# Side-chain replacements in a minibinder against a cyanobacterial helix-turn-helix domain

The surface that the binder covers on this helix-turn-helix domain protein from Cyanophyceae comprises a largely hydrophobic helical patch, neighbouring strands and loops, and both ends of the chain. The binder is a helical protein of 86 residues.

Target sequence: MGYVRLKIRELAEQRGWTLKDVANRSGVNYNTVRSYVQRGALNTVDLSAVFKIAQAFEVTLEELVEVVED

Starting binder: LSHLPPEMRDLVRDARALAKMGAYHFYNTGDTRVARESLAIAEDWARRNPEAARDINRFIRALRRFLARPSRRSLRALRRFLRRNQ

This is the structural model for those sequences.
Amino acid sequence: MGYVRLKIRELAEQRGWTLKDVANRSGVNYNTVRSYVQRGALNTVDLSAVFKIAQAFEVTLEELVEVVED
Amino acid sequence: LSHLPPEMRDLVRDARALAKMGAYHFYNTGDTRVARESLAIAEDWARRNPEAARDINRFIRALRRFLARPSRRSLRALRRFLRRNQ
């Protein structure tokens, strides 16, 4: 079936941001941001954090979220 | 969605994204937490945004249907619905 990932690394790269920059701009803890970059971390995902990250990038949730099919 | 303003089209697409997150989270964990949170958010958006409510309600009903009996079978039905409503 596949999995869902957040395109955090890609969106950060486009803006010249580090993951620490993403955390600072979104107000989401750095360790949380880092864990969301890894595929397995979505097991513990917090939707409020996802919305804060989308807001920091100025993108919609649809733009942040990617489905990777098996 | 062409009948909606751009802002409302984005909201409907985000409701679909919420449903996807809930579906795939359940697939990977067996846990309905994200699906239930996604439903609550989508319900709030439909209440606050009457222009988009009809379109958001399609995803709300699909999530409710899945959450009534969460299983691999009902997940496949939800996933099929989401693929058709890209």

Binder helix 1 supplies most of the initial interface, running from target T60, L61 and E62, past L47 and F51, to the target's N-terminus. Helices 2 and 4 add contacts. All structures and binding effects described here are inferred by computation rather than measured. Each mutant is made from, and compared with, the best design so far, called the template.

## 1. D10S/D14S

D10S/D14S is predicted to impair binding greatly. In the template, binder D10 rests against target T60, while D14 contacts T60 and L61 and hydrogen-bonds to the backbone of L61 and E62. S10 only grazes T60, and S14 keeps just the bond to L61. Serine, shorter and uncharged, probably cannot match a carboxylate that accepts hydrogen bonds from successive backbone amides. The starting design remains the template.

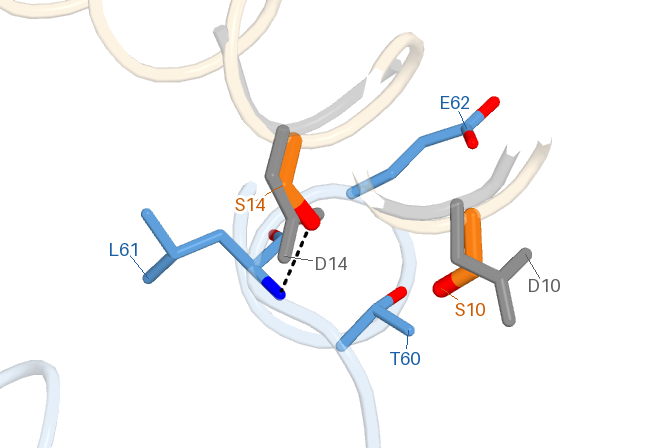
D10S and D14S beside target T60, L61 and E62, with old side chains in gray, new ones in orange and target residues in blue. These views use one predicted model apiece and draw its polar contacts as dashes; the text goes by what most predictions agree on, which may be fewer bonds.

## 2. A17V/F59Y

With A17V/F59Y, predicted binding is improved. Binder V17 retains the alanine's contacts with target L61 and E62 and also reaches V65, plausibly filling spare hydrophobic space. Further along, binder Y24 and N28 gain hydrogen bonds to the backbone of target L42 and N43, respectively, while H25 moves from N43 to T44. Binder position 59 has no persistent target contact either way, so valine is the likelier contributor, although it is not tested alone. This mutant becomes the template.

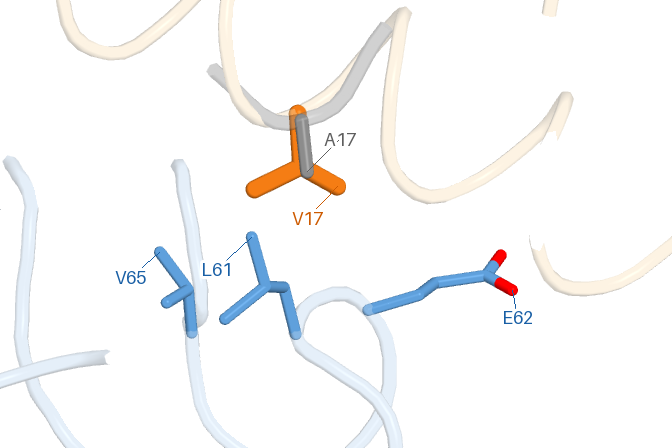
A17V with target L61, E62 and V65.

## 3. L18E/Y24F

Predicted affinity decreases sharply for L18E/Y24F, and no reliable bound arrangement emerges. In the template, binder L18 sits among target L47, F51 and L61, where a charge would be costly to bury. Binder Y24 lies against target M1, Y3, V4 and L42 and hydrogen-bonds to the L42 backbone; phenylalanine keeps the ring but lacks the hydroxyl. Either change could be responsible, and neither is retained.

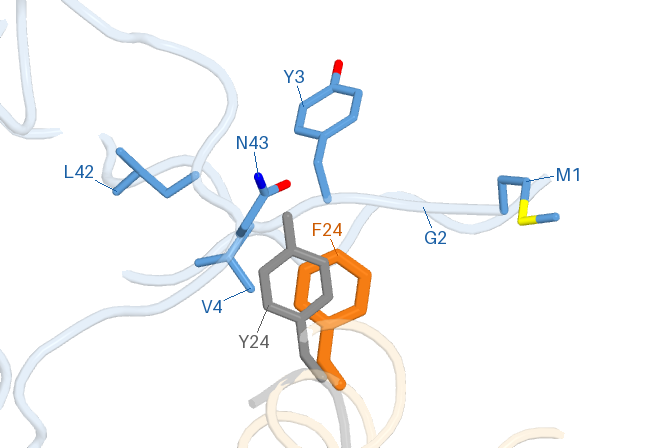
Y24F with target M1, G2, Y3, V4, L42 and N43.

## 4. V17L/R33E

V17L/R33E strongly reduces predicted binding. Binder L17 still meets target L61 and V65 but loses E62, suggesting that leucine's longer shape suits this space less well than valine's. Binder R33 only brushes target V45, and E33 makes no lasting contact, though reversing the charge could matter near an acidic target. The template is kept.

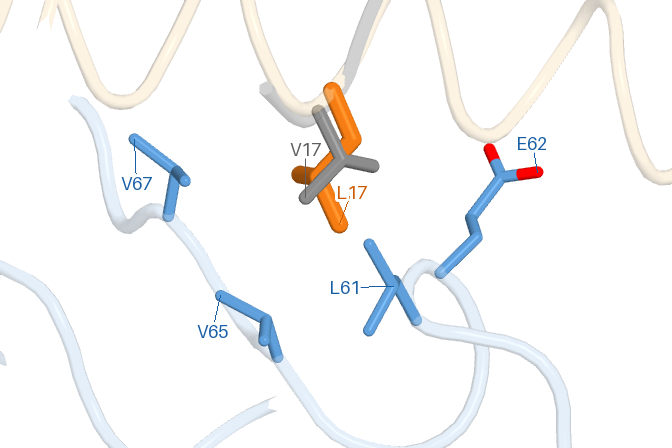
V17L with target L61, E62, V65 and V67.

## 5. K20V/N28Y

For K20V/N28Y, predicted affinity falls steeply. Binder V20 touches target V67, as the lysine does. Binder Y28 lies against target Y3 and N43 but gives up the asparagine's hydrogen bond to the N43 backbone, and binder Y24 loses its contact with V4 and its bond to L42. The bulky ring may disturb the fit along this loop. Both replacements are dropped.

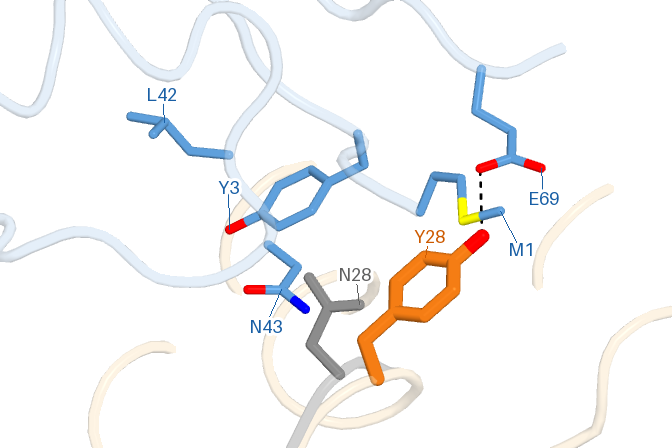
N28Y with target M1, Y3, L42, N43 and E69.

## 6. V34Y/S38L

The pair V34Y/S38L is predicted to impair binding. Binder Y34 keeps the valine's contact with target L47 and adds a hydrogen bond to the V45 backbone, while L38 meets L47 more fully than serine does. However, binder L18 and M21 lose L47, and N28 loses its bond to target N43. Enlarging helix 2 seems to displace helix 1 contacts, and the template stands.

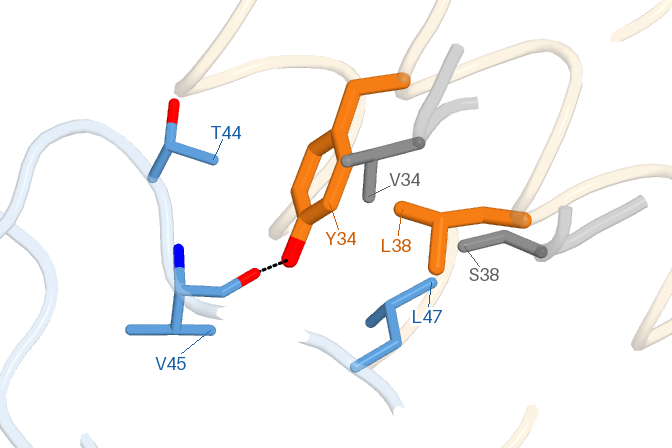
V34Y and S38L with target T44, V45 and L47.

## 7. D14W/R83M

Predicted binding is greatly reduced by D14W/R83M, which yields no dependable model of the complex. Tryptophan is much larger than binder D14 and cannot accept its hydrogen bonds from the backbone of target L61 and E62. Binder R83 only skims target E69 in the template, so position 14 is the more probable cause. The mutant is set aside.

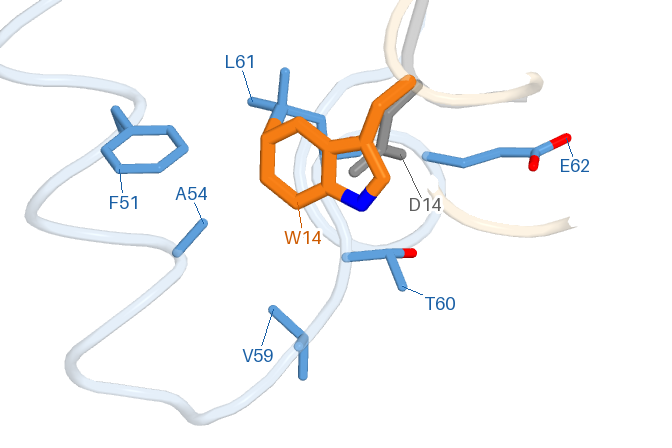
D14W with target F51, A54, V59, T60, L61 and E62.

## 8. D14V/I41F

D14V/I41F brings a large decrease in predicted affinity. Binder V14 touches only target L61, without the aspartate's backbone hydrogen bonds. Binder F41 extends the isoleucine's contact with target F51 to include L47. Any benefit from the ring is evidently outweighed, perhaps because valine leaves backbone amides without a partner. Neither replacement is carried forward.

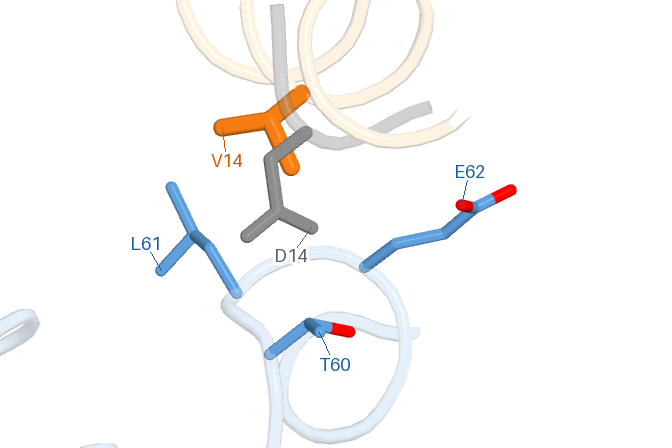
D14V with target T60, L61 and E62.

## 9. H25W/R83D

H25W/R83D is predicted to impair binding severely. Whereas binder H25 touches only target T44, W25 spreads over V4, L42, T44 and V45 and hydrogen-bonds to the N43 backbone. Binder Y24 and N28, however, lose their own bonds to this loop, and D83 puts a negative charge near target E69. Competition for the loop and charge repulsion could each offset the broader contact. The template is unchanged.

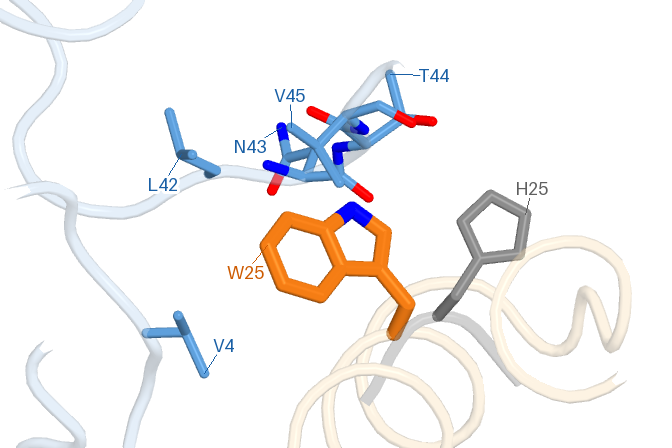
H25W with target V4, L42, N43, T44 and V45.

## 10. Y24M/I41L

Predicted affinity decreases with Y24M/I41L. Binder M24 lies along target G2, Y3 and V4 but lacks the tyrosine's contacts with M1 and L42, including the backbone hydrogen bond. Binder L41 keeps target F51 and gains L47, which binder V34 loses. Flexible methionine appears to be only a partial substitute for a ring bearing a hydroxyl. The mutant is not adopted.

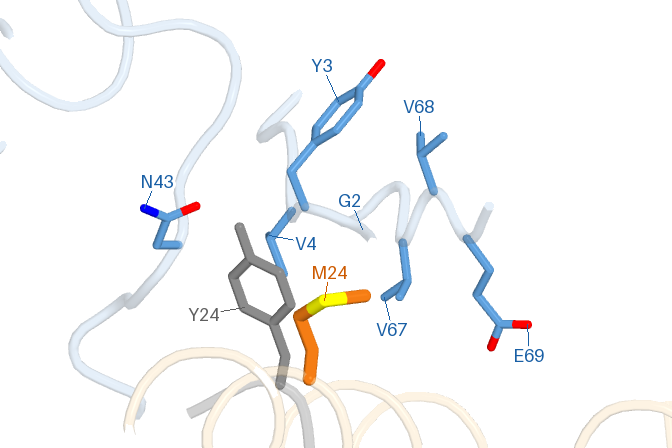
Y24M with target G2, Y3, V4, N43, V67, V68 and E69.

## 11. S2P/D14Y

In S2P/D14Y, predicted binding is much reduced. Binder position 2, in a loop, stays clear of the target with either residue. Binder Y14 still covers target T60 and L61 but forms neither of the aspartate's backbone hydrogen bonds, and binder D10 loses T60. Covering this spot is apparently not enough without those bonds. The template is retained.

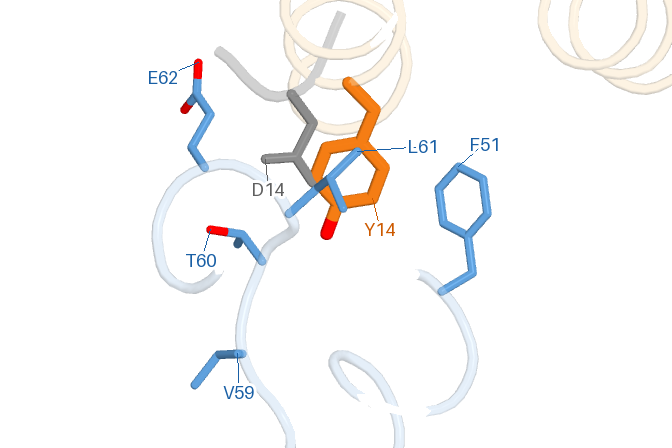
D14Y with target F51, V59, T60, L61 and E62.

## 12. L18Q/Y24L

L18Q/Y24L lowers predicted affinity substantially. Binder Q18 keeps target F51 but loses L47 and L61, consistent with a polar amide fitting poorly among hydrocarbon side chains. Binder L24 touches target G2, Y3 and V4, giving up M1 and the hydrogen bond to L42. Both positions lose contacts, so their effects cannot be separated, and both changes are discarded.

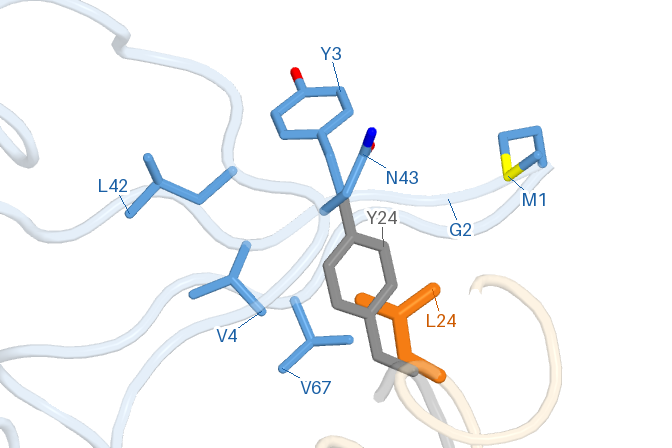
Y24L with target M1, G2, Y3, V4, L42, N43 and V67.

## 13. L18A/V34I

A large loss of predicted affinity follows L18A/V34I. Binder A18 reaches target L47 but no longer F51 or L61, probably leaving a gap in the hydrophobic patch. Binder I34, although larger than valine, only grazes target V45 and L47. Binder E37 also approaches the like-charged target D46. The template stays in place.

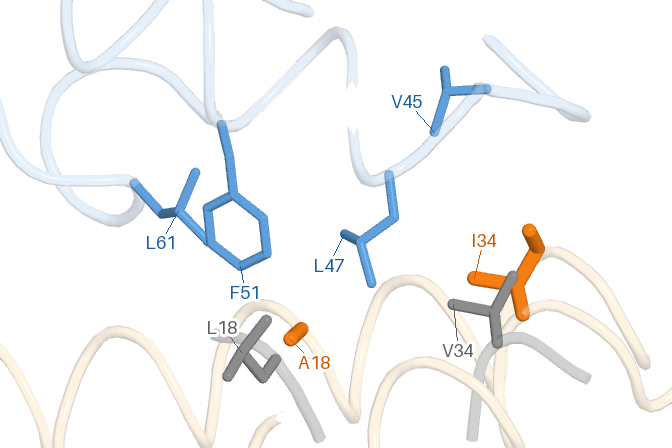
L18A and V34I with target V45, L47, F51 and L61.

## 14. K20I/R79I

K20I/R79I is predicted to improve binding. Binder I20 and I79 meet the same target residues as their predecessors, V67 and M1 respectively, but offer these nonpolar partners a branched hydrocarbon instead of a long, charged side chain. Binder Y24 switches its backbone hydrogen bond from target L42 to M1 and regains V67, and H25 bonds to the V45 backbone. Binder R83 now forms a salt bridge with target E69 and a hydrogen bond to the M1 backbone.

Neither isoleucine can be credited alone, and the earlier loss with K20V/N28Y cautions against assuming that any hydrophobic residue at position 20 helps. This mutant becomes the template.

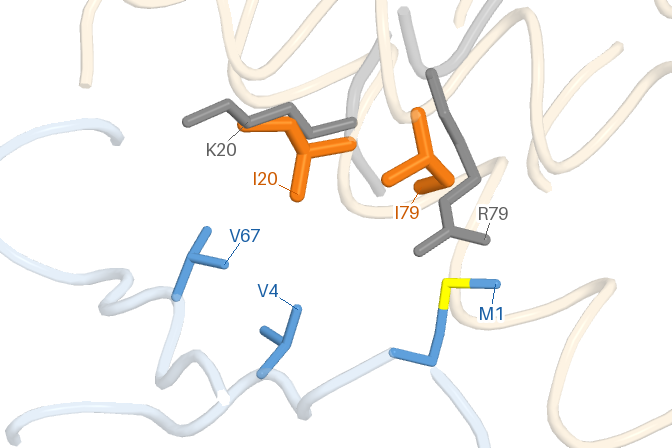
R79I and K20I with target M1, V4 and V67.

## 15. D14L/R83V

With D14L/R83V, predicted binding is greatly reduced, and the binder cannot be placed with confidence. Leucine resembles binder D14 in shape but cannot hydrogen-bond to the backbone of target L61 and E62. Valine likewise cannot reproduce the polar links from binder R83 to target M1 and E69. Both losses may contribute, and the template is kept.

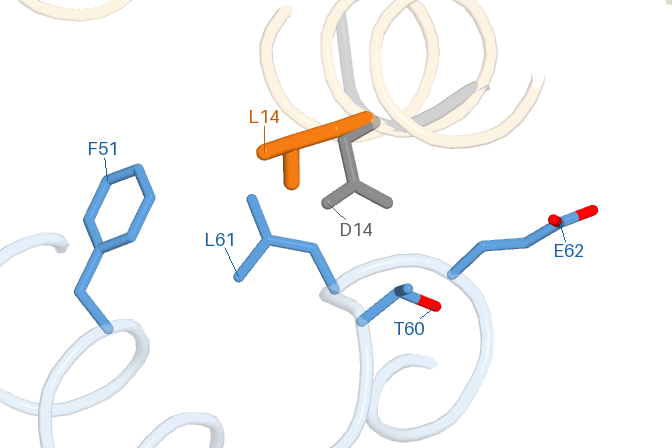
D14L laid onto the template's pose, with target F51, T60, L61 and E62.

## 16. Y24L/R83S

Predicted affinity decreases sharply for Y24L/R83S. Binder L24 retains target G2 and Y3 but loses V4, V67 and M1, including the backbone hydrogen bond. Binder S83 makes no sustained contact, so the salt bridge to target E69 disappears. A new salt bridge between binder R16 and target E62 apparently cannot compensate for these losses around the target's termini. The mutant is not retained.

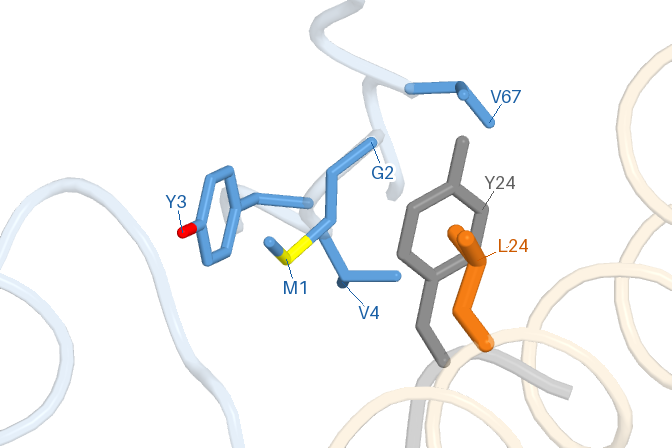
Y24L with target M1, G2, Y3, V4 and V67.

## The resulting design and the target's preferences

The best design is mutant 14, which carries A17V/K20I/F59Y/R79I. Its interface is modelled with confidence, and its predicted binding is greatly improved over the start.

Final binder: LSHLPPEMRDLVRDARVLAIMGAYHFYNTGDTRVARESLAIAEDWARRNPEAARDINRYIRALRRFLARPSRRSLRALIRFLRRNQ

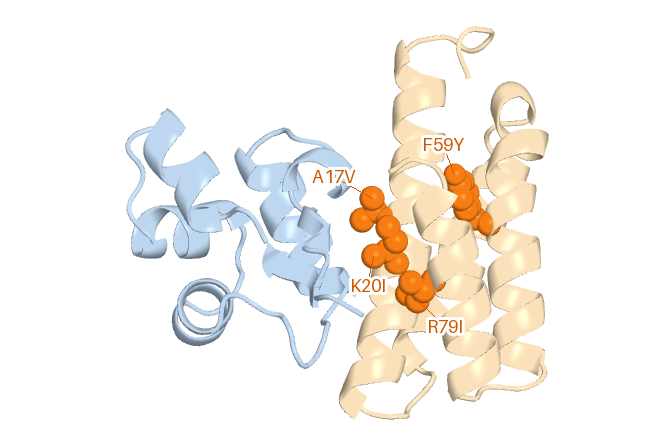
The whole final complex, with the target in pale blue, the binder in pale orange and side chains that differ from the start as orange spheres.

Because every mutant pairs replacements, preferences at single positions remain inferences. The predictions most consistently favor aspartate at binder position 14, accepting hydrogen bonds from the backbone of target L61 and E62. They also favor leucine at position 18, spanning target L47, F51 and L61, and tyrosine at position 24, covering the target's N-terminus while bonding to backbone. Every mutant that alters one of these has lower predicted affinity.

Around them, the favored side chains are moderately sized and hydrophobic: binder V17 against target L61 and V65, I20 against V67, and I79 against M1. Binder M21, V34, I41 and W45 complete the cover of target V45, L47, V50 and F51. At the edges, the models favor polar partners, with binder H25 and N28 bonding to the backbone of the target's L42–V45 loop and R83 pairing with E69.

The predictions argue against removing the carboxylate at binder position 14, making position 18 polar or small, and placing an acid near target E69. They also disfavor extra bulk at binder positions 25, 28, 34 and 38, where new contacts tend to come at the expense of existing ones.